# Changing a minibinder against a Clostridiaceae YopX domain protein

The target, a YopX domain-containing protein from Clostridiaceae: MRDIMFRGKDKLGNWHYGNLHMDITTGSYKCHINSRISVDNPEFIEVDRETVGQMTDSNDIDGNPIWEGDLVNQRSVLIGDNDNLSFTGYVKFSEGQWLIDNEETAIPLWSEHRENKIVE

The starting binder, 82 residues long: DINLNGVRIRPNPDGTITVRFPDGTTVTFYPKSEEEFEILLEVIKRVLKKYGVKSENISTEIIFEIIEDIVRELLEELRRRQ

The predicted pose of the binder on its target:
């Protein structure tokens, strides 16, 4: 069974991947990613809490893993559909599934006849 | 260790409390006193029971909501005791 992977961005803007660890005081929330590259000497890298997210079980059309918090455009692959059938939103997890959410509504991240593209 | 439906709560000898969620996420709280430690331990148990965390329902947002509720309730209780 595959372990759940997290990512977070450090203060220099670099992404780190691994396990999530948090240190909490009454005035401070600190988030760290523990890279799993070295089992014998793990590194704990502080990351921005607002950038923390899980890897989803889906890739975009270019084969890139889609992450919680990514901005994603989803559109139909059916012949005859057009751009007014597309949907852009942020990836979130709710009630047991991954969704794309645009603050007005949400649709499933995975759908048989639709494909996703990460927008940044 | 205290186990609440797969979430483990460990009061540590150094005066901290570590919570391990089913997805492998760990959260360590750093109370400033024995009073805060005792209050925090009870608040952690109460909040975790309220959420009913399971491995199939864990998300980063849910973890952060739980943590924010724990801190909020701790601060409210500390204020009541002034």
């Amino acid at each position: 069974m595959r372990d759940i992977m997290f990512r977070g961005k450090d203060k220099l803007g670099n992404w780190h991947y691994g396990n999530l660890h948090m240190d909490i005081t009454t005035g401070s929330y600190k988030c760290h990613i523990n890279s799993r590259i070295s089992v014998d000497n793990p590194e704990f890298i502080e990351v921005d809490r607002e950038t923390v997210g899980q890897m989803t079980d889906s890739n975009d059309i270019d084969g890139n893993p889609i992450w919680e918090g990514d901005l994603v455009n989803q559109r139909s692959v059916l012949i005859g559909d057009n751009d007014n059938l597309s949907f852009t939103g942020y990836v979130k997890f709710s009630e047991g599934q991954w969704l794309i959410d645009n603050e007005e509504t949400a649709i499933p991240l995975w759908s048989e006849h639709r494909e996703n593209k990460i927008v940044e | 260790d205290i186990n609440l439906n797969g979430v483990r709560i460990r009061p540590n000898p150094d005066g901290t409390i570590t919570v391990r969620f089913p997805d492998g996420t760990t959260v360590t709280f750093y109370p400033k006193s024995e009073e805060e430690f005792e209050i925090l331990l009870e608040v952690i148990k109460r909040v975790l029971k309220k959420y009913g965390v399971k491995s199939e329902n864990i998300s980063t947002e849910i973890i952060f909501e739980i943590i924010e509720d724990i801190v909020r309730e701790l601060l409210e209780e500390l204020r009541r005791r002034q």

The site centres on the target strand running from Leu20 to Thr25. The binder's fourth strand pairs with it through backbone hydrogen bonds, while the binder's second helix lies across the target's Tyr29, Cys31, Arg49 and Val52.

All structures and outcomes here come from computation, with no assay behind them. Each round alters the best design so far, which we call the template.

## Round 1: Thr25 to Ile, Phe64 to Arg

Together these changes likely make a looser binder. The binder's Phe64 rests against the target's Met22, Cys31, Arg49 and Val52, whereas arginine only grazes Tyr29. Binder residue 25 also shifts from the target's Leu20 to Phe6. The lost aromatic packing is the likelier culprit, though neither change is tested alone.

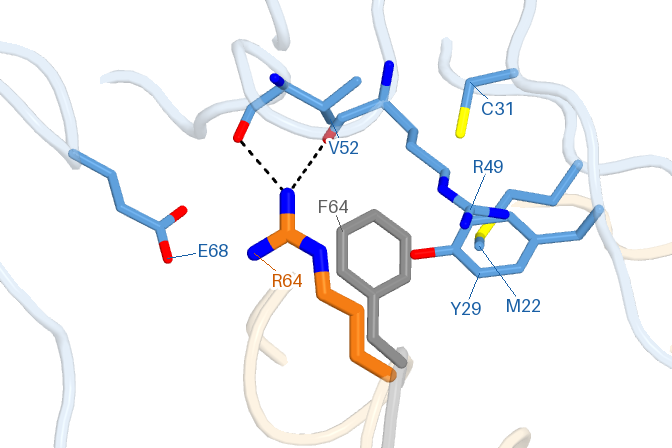
Phe64 to Arg near the target's Met22, Tyr29, Cys31, Arg49, Val52 and Glu68, with the old side chain gray, the new one orange and target residues blue. Each close-up shows one of several predicted models, with close polar atoms joined by dashes; the text follows the consensus of the predictions, so the two can differ.

## Round 2: Thr26 to Glu, Leu75 to Phe

Carrying this pair, the binder is predicted to attach far less firmly. Its Thr26 pairs with the backbone of the target's Leu20 and Met22 and hydrogen-bonds to His21, while its Leu75 touches the target's Thr26. The variant has no reliable placement, but losing a strand-favoring threonine could unsettle the pairing.

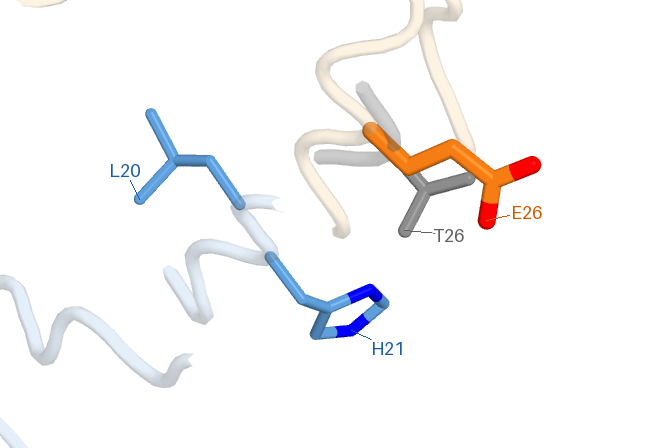
Thr26 to Glu beside the target's Leu20 and His21.

## Round 3: Glu68 to Gln, Leu75 to Phe

With these changes, the binder is expected to bind much less tightly. Its Glu68 lies against the target's Tyr29 and forms a salt bridge with Arg49, which neutral glutamine cannot reproduce. The complex is again uncertain, and Phe75 may share the blame.

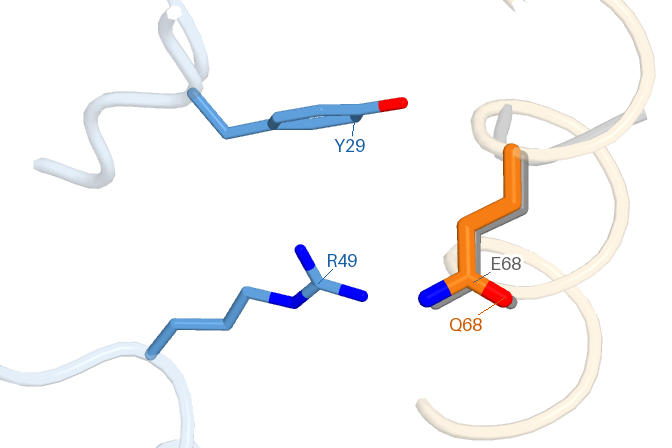
Glu68 to Gln beside the target's Tyr29 and Arg49.

## Round 4: Tyr30 to Glu, Leu74 to Phe

Predicted recognition of the target deteriorates sharply. The binder's Tyr30 leans on and hydrogen-bonds to the target's Asp23, and its backbone pairs with Ile24; the binder's Leu74 is peripheral. Glutamate might repel that aspartate, although no dependable model shows it.

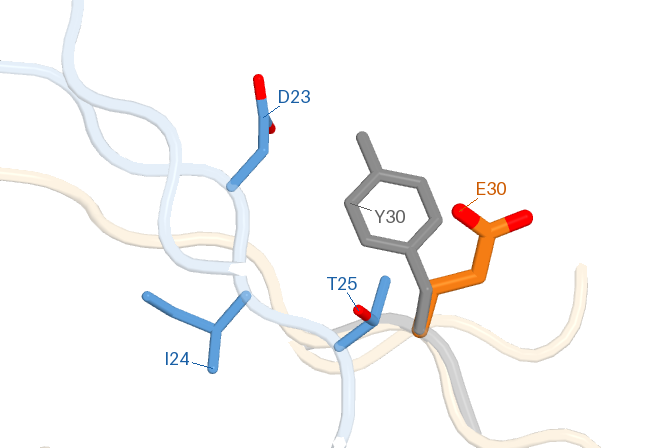
Tyr30 to Glu, superposed on the earlier design's pose, with the target's Asp23, Ile24 and Thr25.

## Round 5: Thr25 to Glu, Lys32 to Ser

Relative to the template, this pair makes the computed interaction much weaker. The binder's Thr25 sits on the target's Leu20, while its Lys32 only brushes the target. The variant cannot be placed with confidence, but a charge against leucine is a plausible liability.

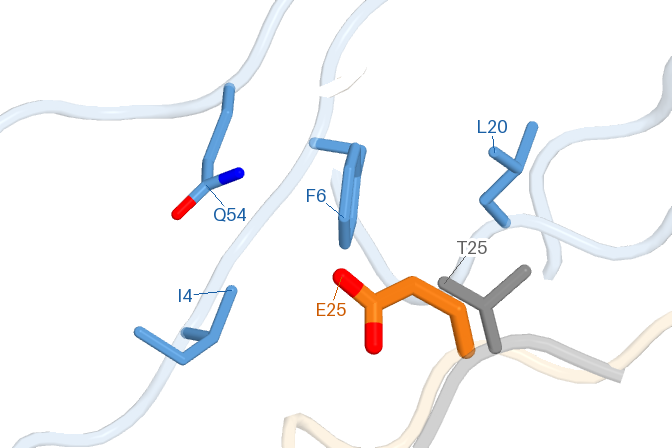
Thr25 to Glu among the target's Ile4, Phe6, Leu20 and Gln54.

## Round 6: Glu68 to Met

This change likely loosens binding. Methionine could still offer a nonpolar surface to the target's Tyr29, but it has no charge for Arg49. The new pose is uncertain, yet this single change suggests the salt bridge matters.

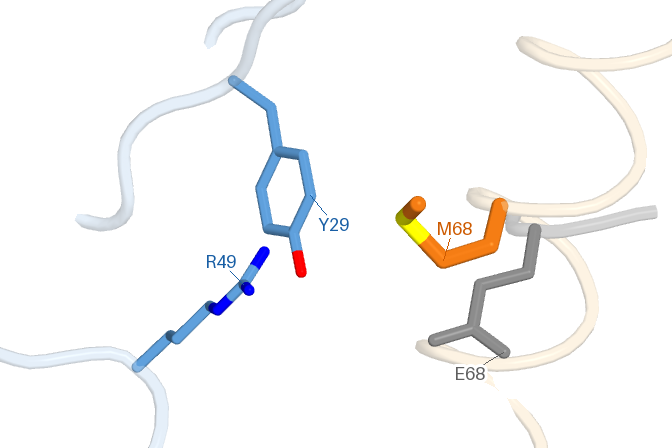
Glu68 to Met next to the target's Tyr29 and Arg49.

## Round 7: Thr25 to Ala

Carrying Ala25, the binder should attach more firmly in the model, and this becomes the template. Threonine touches the target's Leu20, whereas alanine touches both Leu20 and Phe6. Removing a hydroxyl from this greasy patch probably helps, even though the binder's Thr26 loses its bond to His21 and its Val27 leaves the target's Ile24.

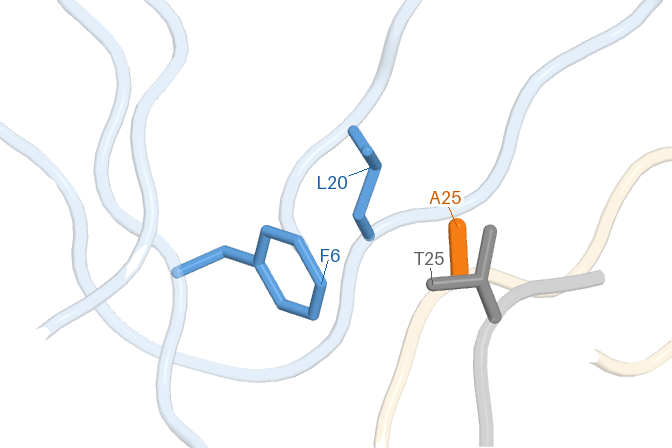
Thr25 to Ala against the target's Phe6 and Leu20.

## Round 8: Tyr30 to His, Glu68 to Arg

Binding is expected to be far less tight. The binder gives up the tyrosine that engages the target's Asp23, and puts a positive charge where glutamate paired with Arg49. Either could be costly, and no trustworthy pose emerges.

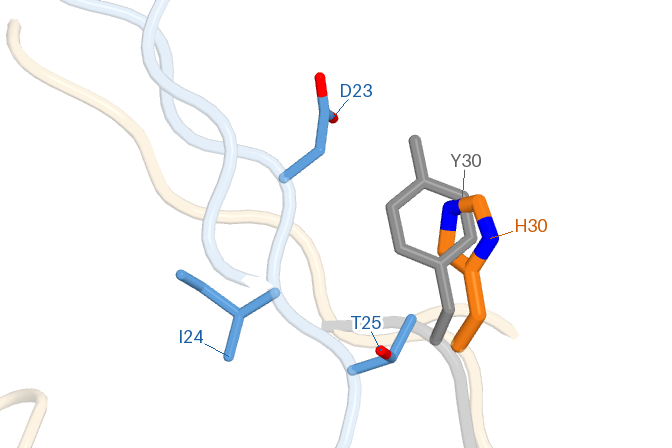
Tyr30 to His, overlaid on the earlier design's pose, near the target's Asp23, Ile24 and Thr25.

## Round 9: Asp23 to Glu, Phe64 to Leu

With these two changes, predicted recognition deteriorates. Leucine keeps binder position 64 hydrophobic, but of phenylalanine's four target partners it only skims Arg49. The binder's Glu23 also makes less contact with the target's Ile4 than aspartate does. Hydrophobicity at 64 may be insufficient without the ring's size and shape.

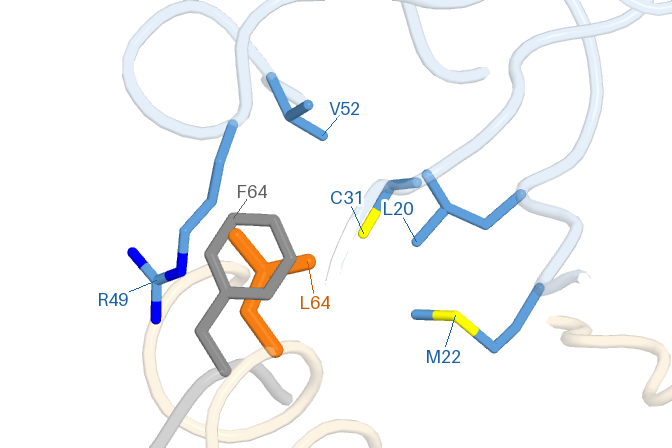
Phe64 to Leu among the target's Leu20, Met22, Cys31, Arg49 and Val52.

## Round 10: Ser59 to Ala, Glu68 to Asn

The modelled interaction is weaker than the template's. The binder's Ala59 keeps serine's contact with the target's Phe93. Its Asn68 trades the Arg49 salt bridge for a hydrogen bond to the target's Tyr29, which the binder's Val71 no longer touches. The neutral bond seems a poor substitute.

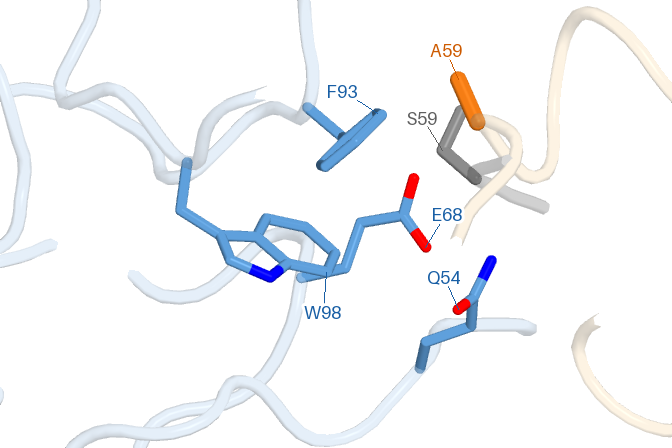
Ser59 to Ala near the target's Gln54, Glu68, Phe93 and Trp98.

## Round 11: Lys32 to His, Ile63 to Gln

This pair likely makes a far looser binder, with no reliable pose. The binder's Lys32 scarcely reaches the target's Thr26 and its Ile63 has no persistent target partner, so the contacts do not explain the result.

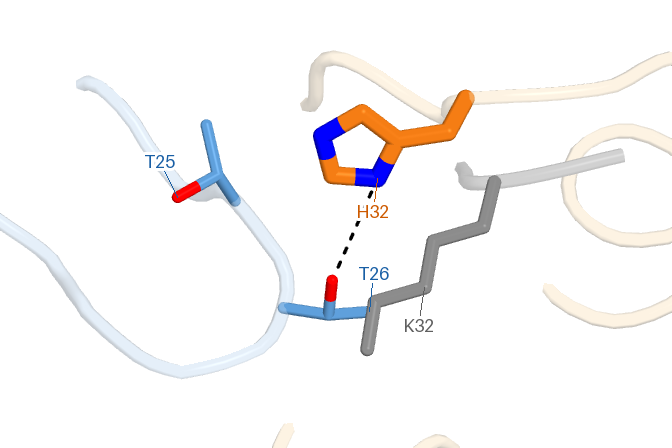
Lys32 to His near the target's Thr25 and Thr26.

## Round 12: Ile67 to Met, Glu68 to Lys

The binder is predicted to attach less firmly. Its Ile67 spans the target's Met22, Ile24 and Tyr29, but methionine keeps only Ile24. Lysine loses the Arg49 salt bridge and finds no lasting replacement. Both losses may contribute.

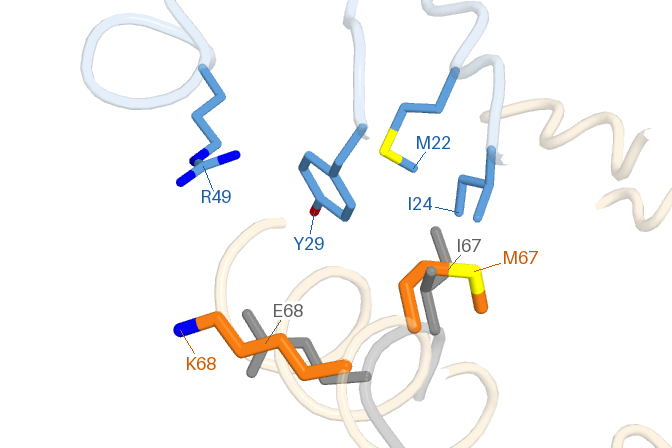
Ile67 to Met and Glu68 to Lys facing the target's Met22, Ile24, Tyr29 and Arg49.

## Round 13: Ser59 to Met

With Met59, the binder is expected to bind less tightly. The longer side chain reaches the target's Trp98 as well as Phe93, but the binder's Phe64 loses touch with the target's Cys31. Extra bulk here may disturb the seating of the helix that follows.

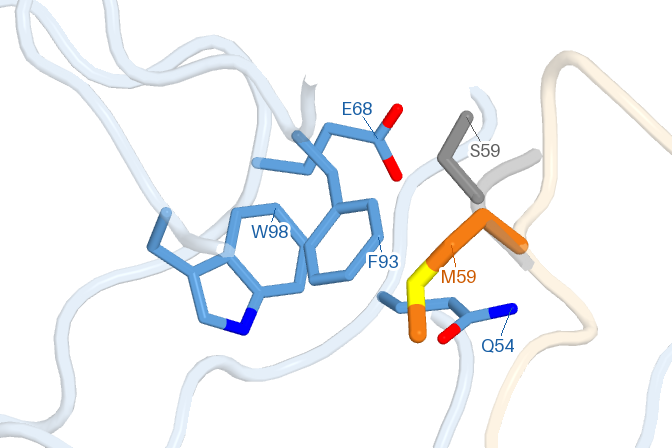
Ser59 to Met beside the target's Gln54, Glu68, Phe93 and Trp98.

## Round 14: Thr60 to Val, Ile67 to Gln

Predicted recognition is essentially unaltered, and the template stays. The binder's Val60 gives up threonine's side-chain hydrogen bond to the target's Glu68, keeps the backbone bond and the Val52 contact, and adds Phe6, Leu20, Gly53 and Gln54. The binder's Gln67 retains isoleucine's three partners. Gains in packing may offset the lost bond and the added polarity at 67.

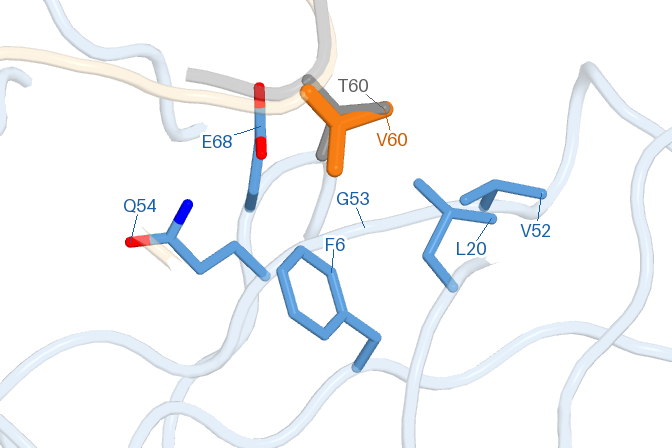
Thr60 to Val among the target's Phe6, Leu20, Val52, Gly53, Gln54 and Glu68.

## Round 15: Ala25 to Asp, Leu75 to Ile

These changes make the computed interaction far weaker. The binder's Asp25 hydrogen-bonds to the backbone of the target's Leu20, but holds a charge against Phe6 and Leu20, which is probably costly. The helix also loses contacts: binder residue 75 leaves the target's Thr26, and residues 67 and 71 leave Tyr29.

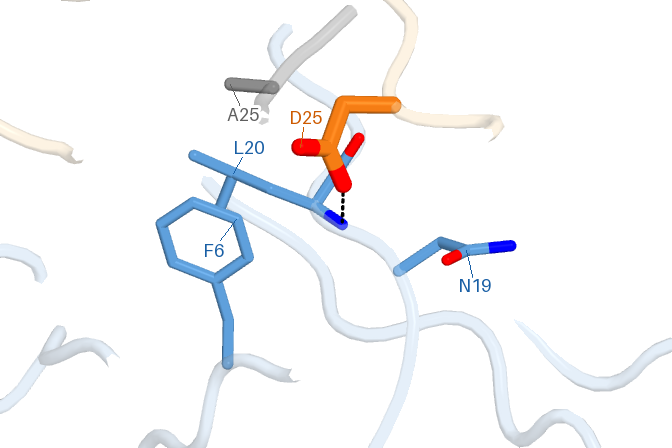
Ala25 to Asp against the target's Phe6, Asn19 and Leu20.

## Round 16: Asp23 to Ser, Glu56 to Arg

The pair likely makes a tighter binder, and both changes enter the template. Where the binder's Asp23 merely touches the target's Ile4, serine adds a backbone hydrogen bond to it and a contact with Phe6. The binder's Glu56 has no steady partner, but arginine lies along the target's Met1 and Ile4 and bonds to the backbone of Arg2.

The binder's Arg20 also gains a salt bridge with the target's Asp3. Removing two negative charges may ease the approach to this N-terminal segment, though the credit cannot be divided.

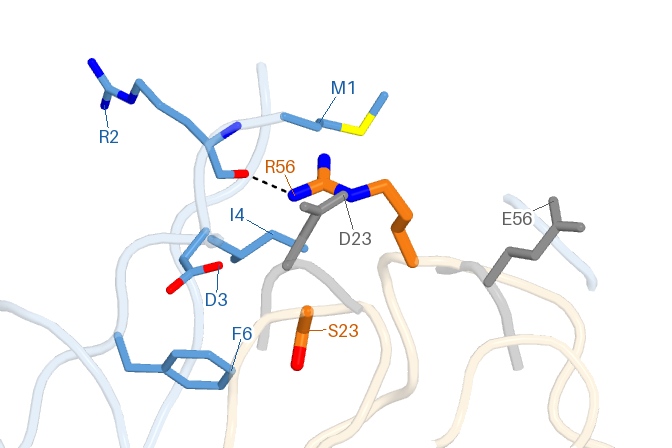
Asp23 to Ser and Glu56 to Arg along the target's Met1, Arg2, Asp3, Ile4 and Phe6.

## Round 17: Ser59 to Pro, Ile67 to Val

Carrying both, the binder is predicted to attach more firmly, so the template takes them on. Its Pro59 keeps the contact with the target's Phe93 and may stiffen the loop entering the helix. In the preceding template, the binder's Ile67 touches only the target's Met22 and Ile24; valine also meets Tyr29, perhaps because the helix settles differently. Either change could be responsible.

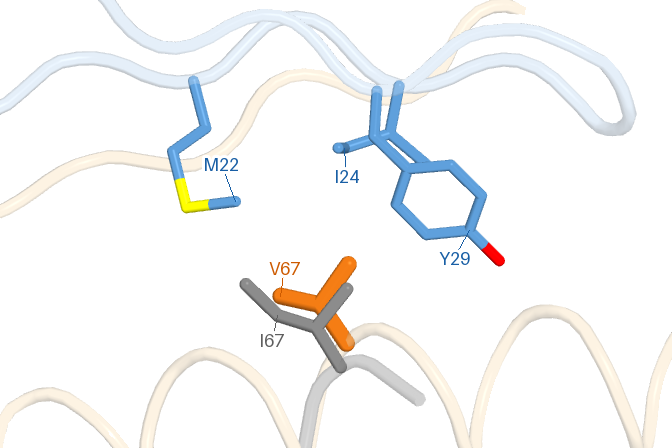
Ile67 to Val against the target's Met22, Ile24 and Tyr29.

## Round 18: Ser23 to Asn, Phe64 to Arg

The binder is expected to bind much less tightly. Its Asn23 loses the backbone bond to the target's Ile4. Its Arg64 reaches the target's Tyr29 and the backbone of Arg49 but abandons phenylalanine's packing. The binder's Glu68 loses its salt bridge too, and its Asn57 parts from the target's Gln54 and Trp98, so the damage appears to spread.

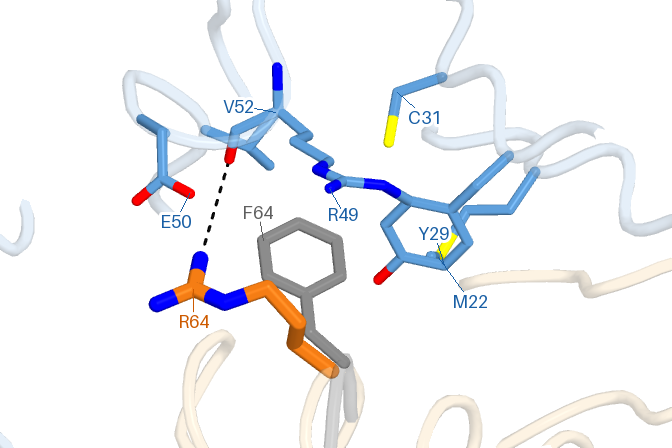
Phe64 to Arg near the target's Met22, Tyr29, Cys31, Arg49, Glu50 and Val52.

## Round 19: Arg8 to Ile, Ala25 to Ile

Predicted recognition stays about the same, and neither change is kept. Binder position 8 makes no steady target contact either way, and Ile25 touches the target's Phe6 and Leu20 just as alanine does. That patch seems to care more about nonpolar character than size.

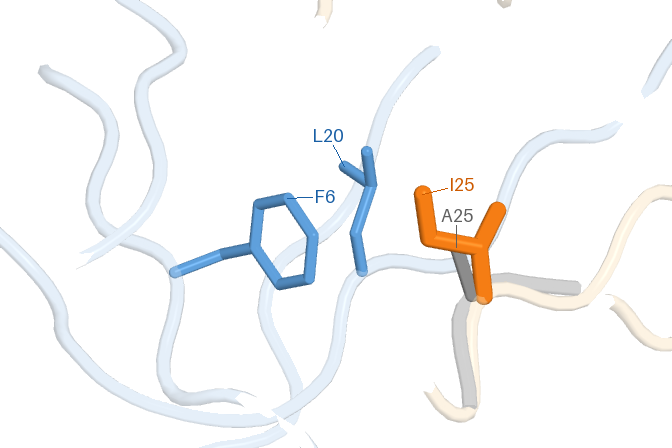
Ala25 to Ile against the target's Phe6 and Leu20.

## The final design

The best design overall is the template from round 17: DINLNGVRIRPNPDGTITVRFPSGATVTFYPKSEEEFEILLEVIKRVLKKYGVKSRNIPTEIIFEIVEDIVRELLEELRRRQ

It carries Asp23 to Ser, Thr25 to Ala, Glu56 to Arg, Ser59 to Pro and Ile67 to Val. Its interface is confidently modelled, and it is predicted to bind far better than the starting design.

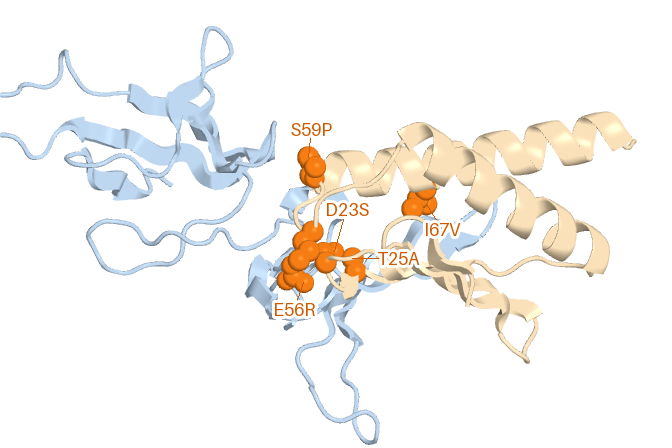
The whole final complex, with the target pale blue, the binder pale orange and side chains that differ from the start as orange spheres.

## What this target wants

The predictions favor a binder that pairs residues 26, 28 and 30 with the backbone of the target's Leu20, Met22 and Ile24, keeping Thr26 by His21 and Tyr30 by the target's Asp23. Binder position 25 suits a nonpolar side chain facing Phe6 and Leu20.

On the binder's helix, they favor an aromatic Phe64 against the target's Met22, Cys31, Arg49 and Val52, and an acidic Glu68 for Arg49. Two further gains come as pairs: the binder's Ser23 with Arg56 along the target's N-terminus, and its compact Pro59 with Val67, by the target's Phe93 and Tyr29 respectively.

The predictions argue against methionine at binder position 59 and against removing the negative charge at 68. Acids at 25 and replacements of Phe64 or Leu75 also fare poorly, though these always come with a second change. Extra contacts alone are no guarantee of tighter predicted binding.